# Nanobody interface notes: CutA

## The starting design

The starting design is a nanobody (VHH) directed at the periplasmic divalent cation tolerance protein CutA.

Target sequence: MSFIAVYVTHPSNEEAKKICDILLNKKLIACYNLFPVENAYWWNGNIENSSETVSILKTAKWNWGKLKNEIKVIHSYKIPCIMKIEVEANEEYESWINETII

Starting binder: QVQLVESGGGLVQAGGSLRLSCAASGRTSGIFIMGWFRQAQGKEREFVATIVLILGVTYYTNSVKGRFTISRDDATNTVYLQMNSLKPEDTAIYYCAAGEKGFGPRYYDAREYAYWGQGTQVTVSS

In silico complex, binder last:
Amino acid sequence: MSFIAVYVTHPSNEEAKKICDILLNKKLIACYNLFPVENAYWWNGNIENSSETVSILKTAKWNWGKLKNEIKVIHSYKIPCIMKIEVEANEEYESWINETII
Amino acid sequence: QVQLVESGGGLVQAGGSLRLSCAASGRTSGIFIMGWFRQAQGKEREFVATIVLILGVTYYTNSVKGRFTISRDDATNTVYLQMNSLKPEDTAIYYCAAGEKGFGPRYYDAREYAYWGQGTQVTVSS
Repeated sequence: MSFIAVYVTHPSNEEAKKICDILLNKKLIACYNLFPVENAYWWNGNIENSSETVSILKTAKWNWGKLKNEIKVIHSYKIPCIMKIEVEANEEYESWINETII
Repeated sequence: QVQLVESGGGLVQAGGSLRLSCAASGRTSGIFIMGWFRQAQGKEREFVATIVLILGVTYYTNSVKGRFTISRDDATNTVYLQMNSLKPEDTAIYYCAAGEKGFGPRYYDAREYAYWGQGTQVTVSS
């Protein structure tokens, strides 16, 4: 049974870890990965560059609504990037994700 | 409709310590970050430190890292700035600031903060 990976950007590694640990402790996700990124974006008519941290959150498809809403509450951005990606993986890993979060 | 009241400023000798307090009152439910800016005479207001209230994550300007610590008391809507190993260059009016959620990693930018205290003077003598 497939699952979803949810891509979220954060202003720092520390905020990303805090958010991801909250989500993990609530069983809203089975696991997460963090990695730093360099980014560029439009702001006030200019292109700005900065550093952010991306989290990849892995959870069941049925958890999308609750997960998205919880992230919106605790995230420091007014409009955070929260992207859902449907994922197919090896069957044992799919089973583990879905069983872990019940 | 948020009021910020600073306290704890004063005169201290170089190498000494002070602890600033900032109490928030009024309609605080929308406040997401609280922090400190400072303004030395004749200079622009500069970012010092901020804390993300829900997450407890802190940010500091480079010149105060390792010397200053920002913290909060959830029960009283109060943030503190513990200032150790003070230098004459730390002399400034210190302003408490509070903001709602921002639109990116811009916690150092004063324009992200909607509410400001009146300021408290910190003077570090040599």

Residues are numbered sequentially along each chain, without an antibody scheme. All structures and binding effects here are predictions from modelled interfaces, not measurements.

The binder's CDR2 lies against a target helix carrying Glu14, Glu15, Lys18 and Ile19. CDR3 follows the target loop from His75 to Lys78 and reaches Trp43 and Glu48 on the target's strands. In CDR1, Phe32 rests on target Ile74, His75 and Ser76. Each candidate is built from, and compared with, the best design so far, called the incumbent.

## The helix face and the strands

The variant with aspartate in place of Tyr59 and lysine in place of Arg106 is predicted to lose affinity. Tyr59 in CDR2 packs against and hydrogen-bonds to target Ser12 and Glu15, whereas the short aspartate holds neither. In CDR3, lysine gives up arginine's packing on target Trp43 and salt bridge to Glu48. Either change could be responsible.

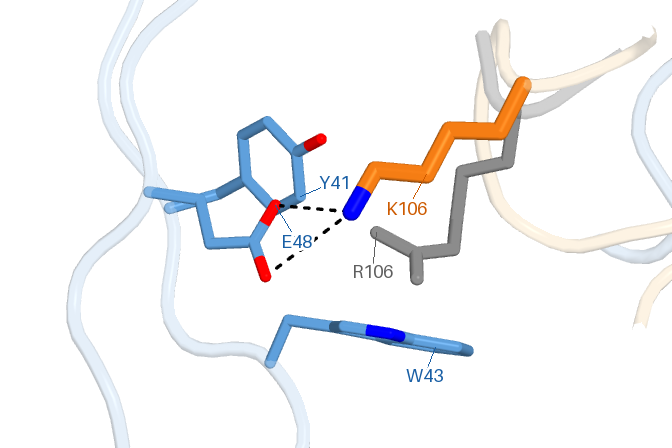
Lysine in place of Arg106 near target Tyr41, Trp43 and Glu48, with the old side chain gray, the new one orange and target residues blue. Each close-up shows one of several predicted models, with close polar atoms joined by dashes; the discussion ignores those that don't recur across predictions.

I'd call lysine in place of Phe32, valine in place of Leu55 and proline in place of Gly104 a heavy loser for predicted binding. Leu55 lies against target Glu15, Lys18 and Ile19, while Gly104 only grazes target Tyr77. The candidate has no reliable pose, so the cause stays open.

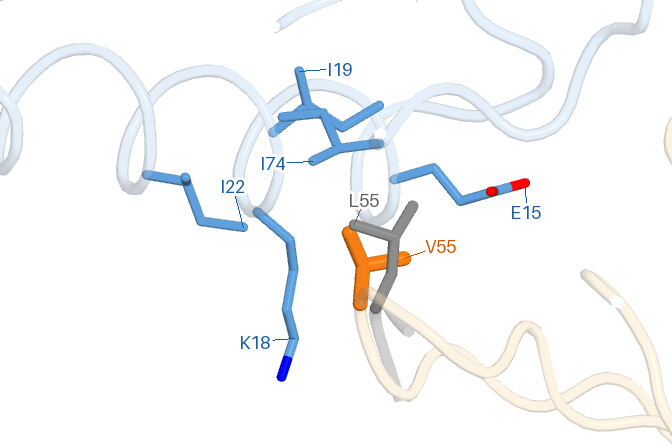
Valine in place of Leu55, with target Glu15, Lys18 and Ile19.

The predicted effect of histidine in place of Arg106 is neutral. The salt bridge goes, but the ring still packs on target Trp43 and adds packing and a hydrogen bond with target Tyr41, plausibly an even trade. The starting design remains the incumbent.

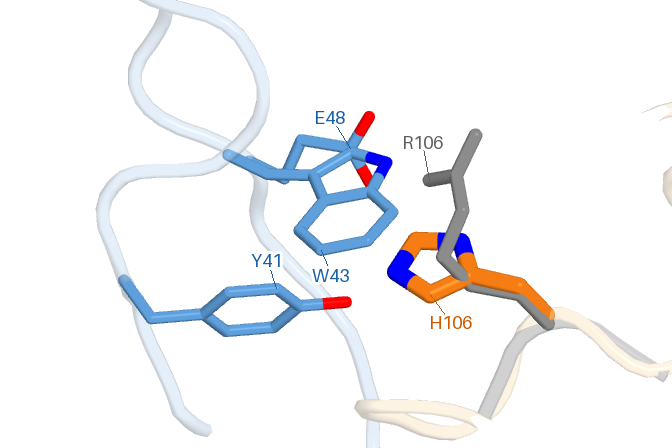
Histidine in place of Arg106, with target Tyr41, Trp43 and Glu48.

Predicted binding verdict, leucine in place of Phe32, threonine in place of Val57 and histidine in place of Arg106: worsened. Leucine retains only target Ser76. Threonine keeps valine's packing on the target helix and hydrogen-bonds to its Glu15, but binder Tyr59 stops packing there. Since histidine alone is neutral, suspicion falls on the other changes.

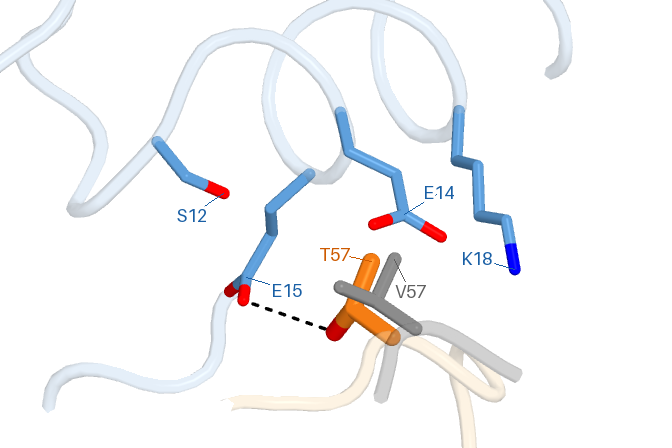
Threonine in place of Val57, with target Glu14, Glu15 and Lys18.

The candidate with isoleucine in place of Val52, glutamate in place of Tyr59 and tyrosine in place of Arg106 is predicted to bind far worse. No dependable pose emerges. Val52 and Tyr59 both sit near target Glu15, and a new acid there may be repelled.

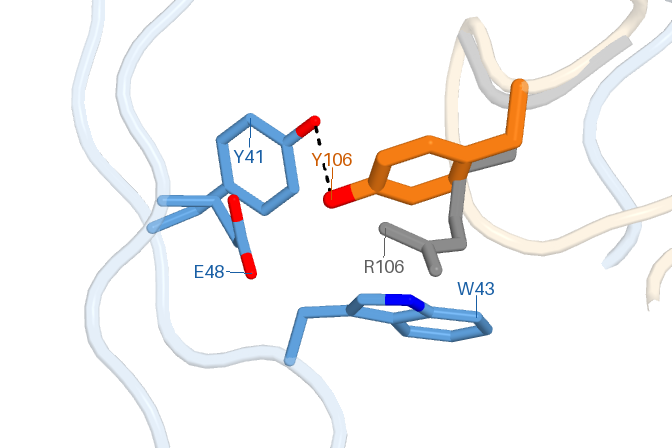
Tyrosine in place of Arg106, with target Tyr41, Trp43 and Glu48.

## The target loops and their neighbours

With tyrosine in place of Phe32, methionine in place of Leu55 and tryptophan in place of Phe103, the binder loses predicted affinity. Tyrosine hydrogen-bonds to the target backbone from Ile74 to Ser76, methionine shifts toward target Ile22, and tryptophan keeps the packing on target Trp43, Lys78 and Ile79. Binder Gly102 loses its backbone bond to target Ser76, though the contacts offer no clear explanation.

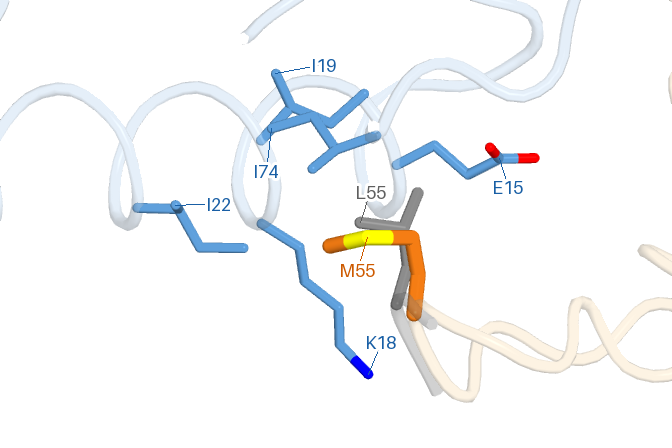
Methionine in place of Leu55, with target Lys18, Ile19 and Ile22.

I'd call leucine in place of Pro105 neutral for predicted binding. Proline packs on target Pro11 and Tyr77, while leucine only brushes the surface. Gly102's bond to target Ser76 and Arg106's contacts also disappear, so the even result is unexplained.

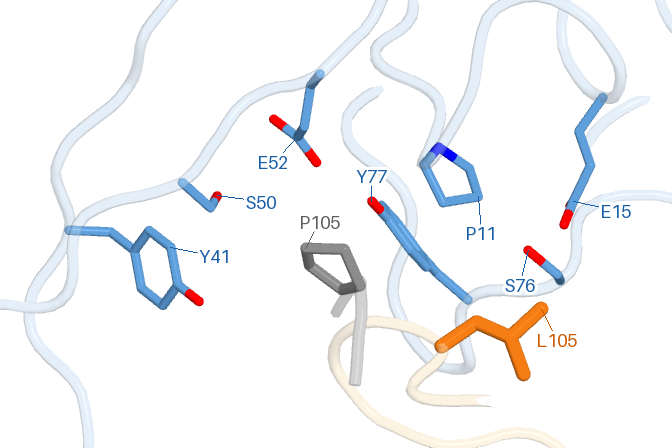
Leucine in place of Pro105, with target Pro11, Ser76 and Tyr77.

The computed effect of tryptophan in place of Tyr59 is a large reduction in binding, with no trustworthy pose. Tryptophan is bulkier and lacks the hydroxyl, which suggests that an aromatic ring alone is not enough beside target Ser12 and Glu15.

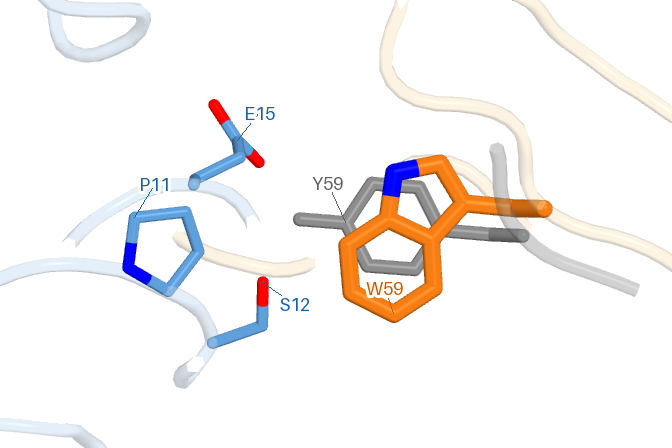
Tryptophan in place of Tyr59, with target Pro11, Ser12 and Glu15.

Predicted verdict, aspartate in place of both Ile54 and Gly104, with phenylalanine in place of Arg106: binding worsens. Asp104 gains a hydrogen bond to target Tyr41, but Asp54 abandons the hydrophobic contact with target Ile74 and Phe106 finds no stable partner.

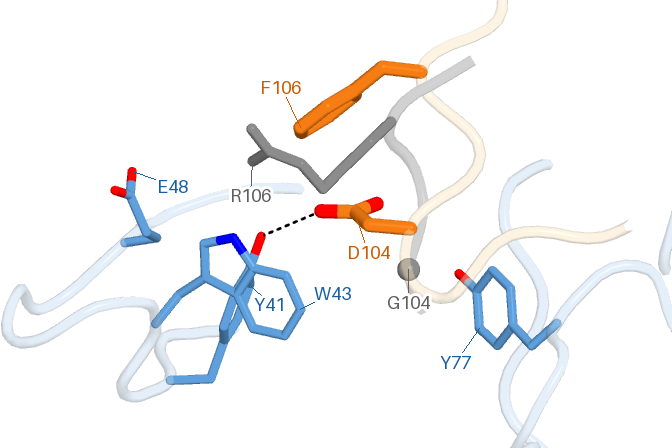
Phenylalanine in place of Arg106 and aspartate in place of Gly104, with target Tyr41, Trp43, Glu48 and Tyr77.

The candidate with lysine in place of Leu55 and aspartate in place of Glu112 is predicted to bind far worse, and its pose is uncertain. Glu112 only skims target Trp43, so the likelier cause is swapping leucine's packing for a positive charge beside target Lys18.

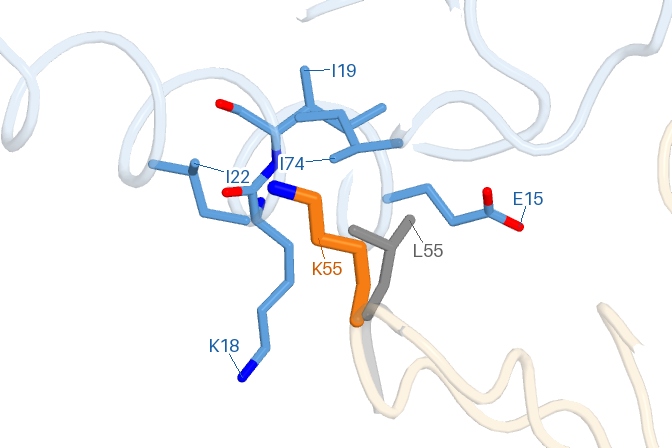
Lysine in place of Leu55, laid onto the earlier design's pose, with target Glu15, Lys18 and Ile19.

## CDR3 and the flanking contacts

The variant with glutamate in place of Arg106 keeps its predicted affinity. Glutamate makes no lasting contact, while binder Tyr107 gains hydrogen bonds to target Glu15 and Ser76. Like histidine, this suggests the salt bridge to target Glu48 is dispensable. The incumbent stays.

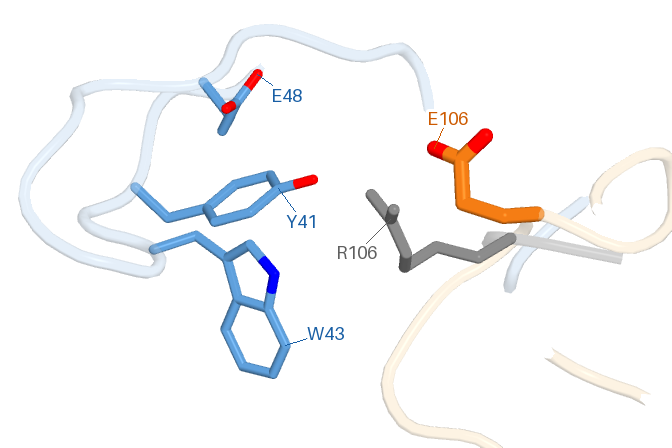
Glutamate in place of Arg106, with target Tyr41, Trp43 and Glu48.

I'd call arginine in place of Pro105, with serine in place of Arg111, a winner for predicted binding. Arginine keeps the packing on target Pro11 and hydrogen-bonds to its backbone, which neither proline nor leucine side chains can do, although Arg106 loses its salt bridge. Position 111 makes no steady contact either way, but its share cannot be separated. Both changes enter the incumbent.

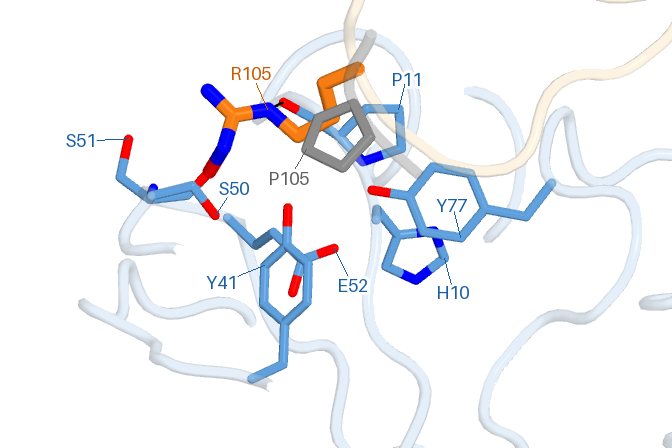
Arginine in place of Pro105, with target Pro11, Ser50, Ser51 and Tyr77.

The predicted effect of alanine in place of Leu55 and aspartate in place of Tyr59 is a steep reduction in binding. No convincing pose remains, perhaps because both side chains that cover target Glu15 shrink at once.

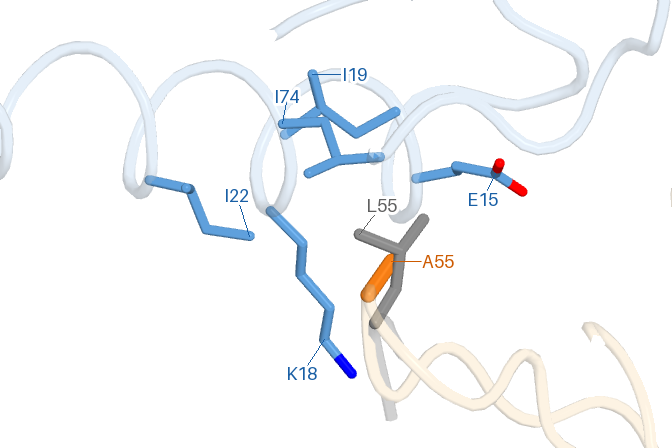
Alanine in place of Leu55, with target Glu15, Lys18 and Ile19.

Predicted binding verdict, threonine in place of Gly102: improved. The backbone hydrogen bonds to target Ser76 and Lys78 persist. Elsewhere, Leu55 gains a backbone bond to target Lys18 and Arg106 recovers its salt bridge. Threonine adds no contact itself, so it may work by steadying CDR3. This candidate becomes the incumbent.

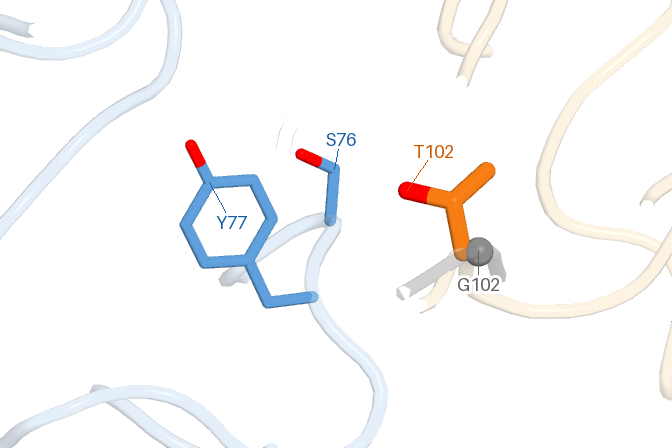
Threonine in place of Gly102, with target Ser76 and Tyr77.

The candidate with tyrosine in place of Phe32, lysine in place of Gly56 and leucine in place of Arg106 is predicted to bind worse. Tyrosine again bonds to the target backbone, but neither Lys56 nor Leu106 holds a contact. Leu55 loses its backbone bond to target Lys18, whose charge may repel the new lysine.

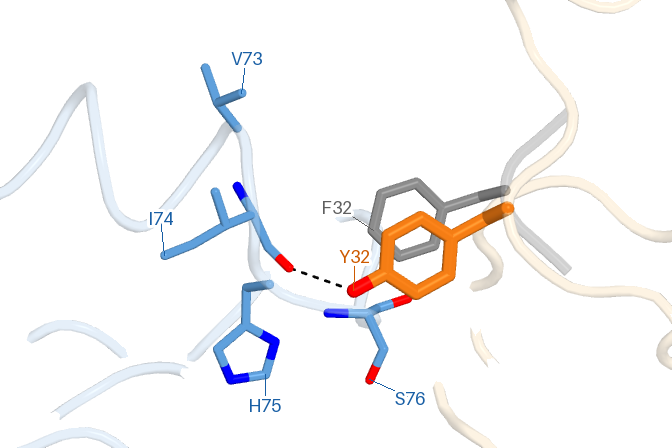
Tyrosine in place of Phe32, with target Ile74, His75 and Ser76.

With alanine in place of Phe32, aspartate in place of Phe103 and glycine in place of Ala114, the binder gains predicted affinity. Aspartate still packs on target Trp43 and turns the contact with target Lys78 into a salt bridge, a plausible but unisolated source of the gain. Ala32 lets go of target His75 and Ser76, and position 114 still has no steady contact. All three changes carry forward.

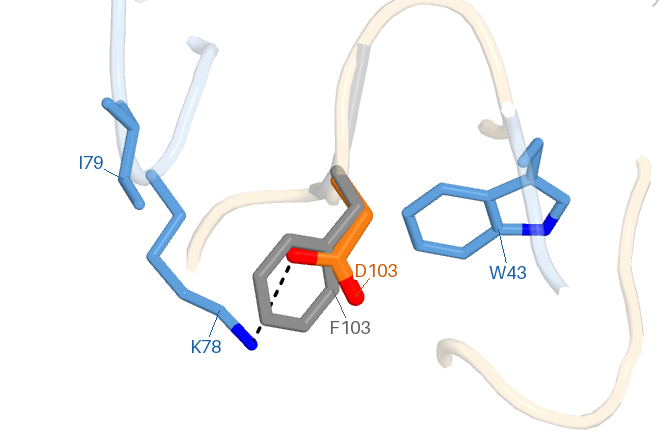
Aspartate in place of Phe103, with target Trp43, Lys78 and Ile79.

I'd call arginine in place of Tyr59 a heavy loser for predicted binding. It keeps a hydrogen bond to target Ser12 but loses the ring's packing and all contact with target Glu15, despite the complementary charge. Binder Arg105 also shifts off target Pro11 and Tyr77. Tyrosine's fit appears to matter more than charge.

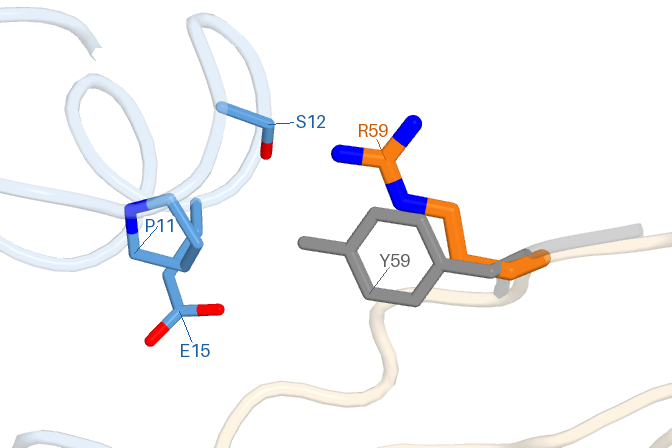
Arginine in place of Tyr59, with target Pro11, Ser12 and Glu15.

## The whole interface

The best design carries Ala32, Thr102, Asp103, Arg105, Ser111 and Gly114. It is predicted to bind far better than the start, with a confidently modelled interface.

Final binder: QVQLVESGGGLVQAGGSLRLSCAASGRTSGIAIMGWFRQAQGKEREFVATIVLILGVTYYTNSVKGRFTISRDDATNTVYLQMNSLKPEDTAIYYCAAGEKTDGRRYYDASEYGYWGQGTQVTVSS

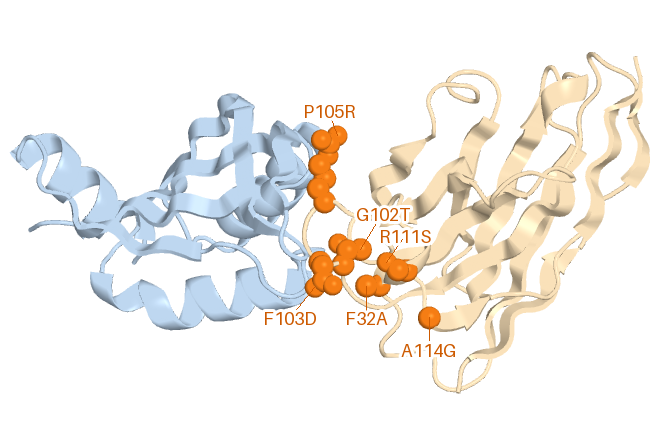
The final complex, with the target pale blue, the binder pale orange and side chains that differ from the start as orange spheres.

In CDR2, the predictions favor Tyr59, with its ring and hydroxyl against target Ser12 and Glu15, and aliphatic side chains at 54, 55 and 57 against target Ile74 and the Glu14 to Ile19 stretch. Every candidate altering these positions fares worse, although only Tyr59 is changed alone.

In CDR3, the favored design keeps Lys101 bonded to the target backbone at Lys72, Val73 and His75, with Thr102 pairing backbones alongside. It sets an acid at 103 against target Lys78, and an arginine at 105 that packs on target Pro11 and Tyr77 and hydrogen-bonds to Pro11, Ser50 and Ser51. Binder position 106 tolerates histidine or glutamate in the starting design, and CDR1 can do without a ring at 32 in the final one.

The predictions argue against replacing Tyr59, shrinking Leu55, or putting charges on the CDR2 face that meets the target's helices.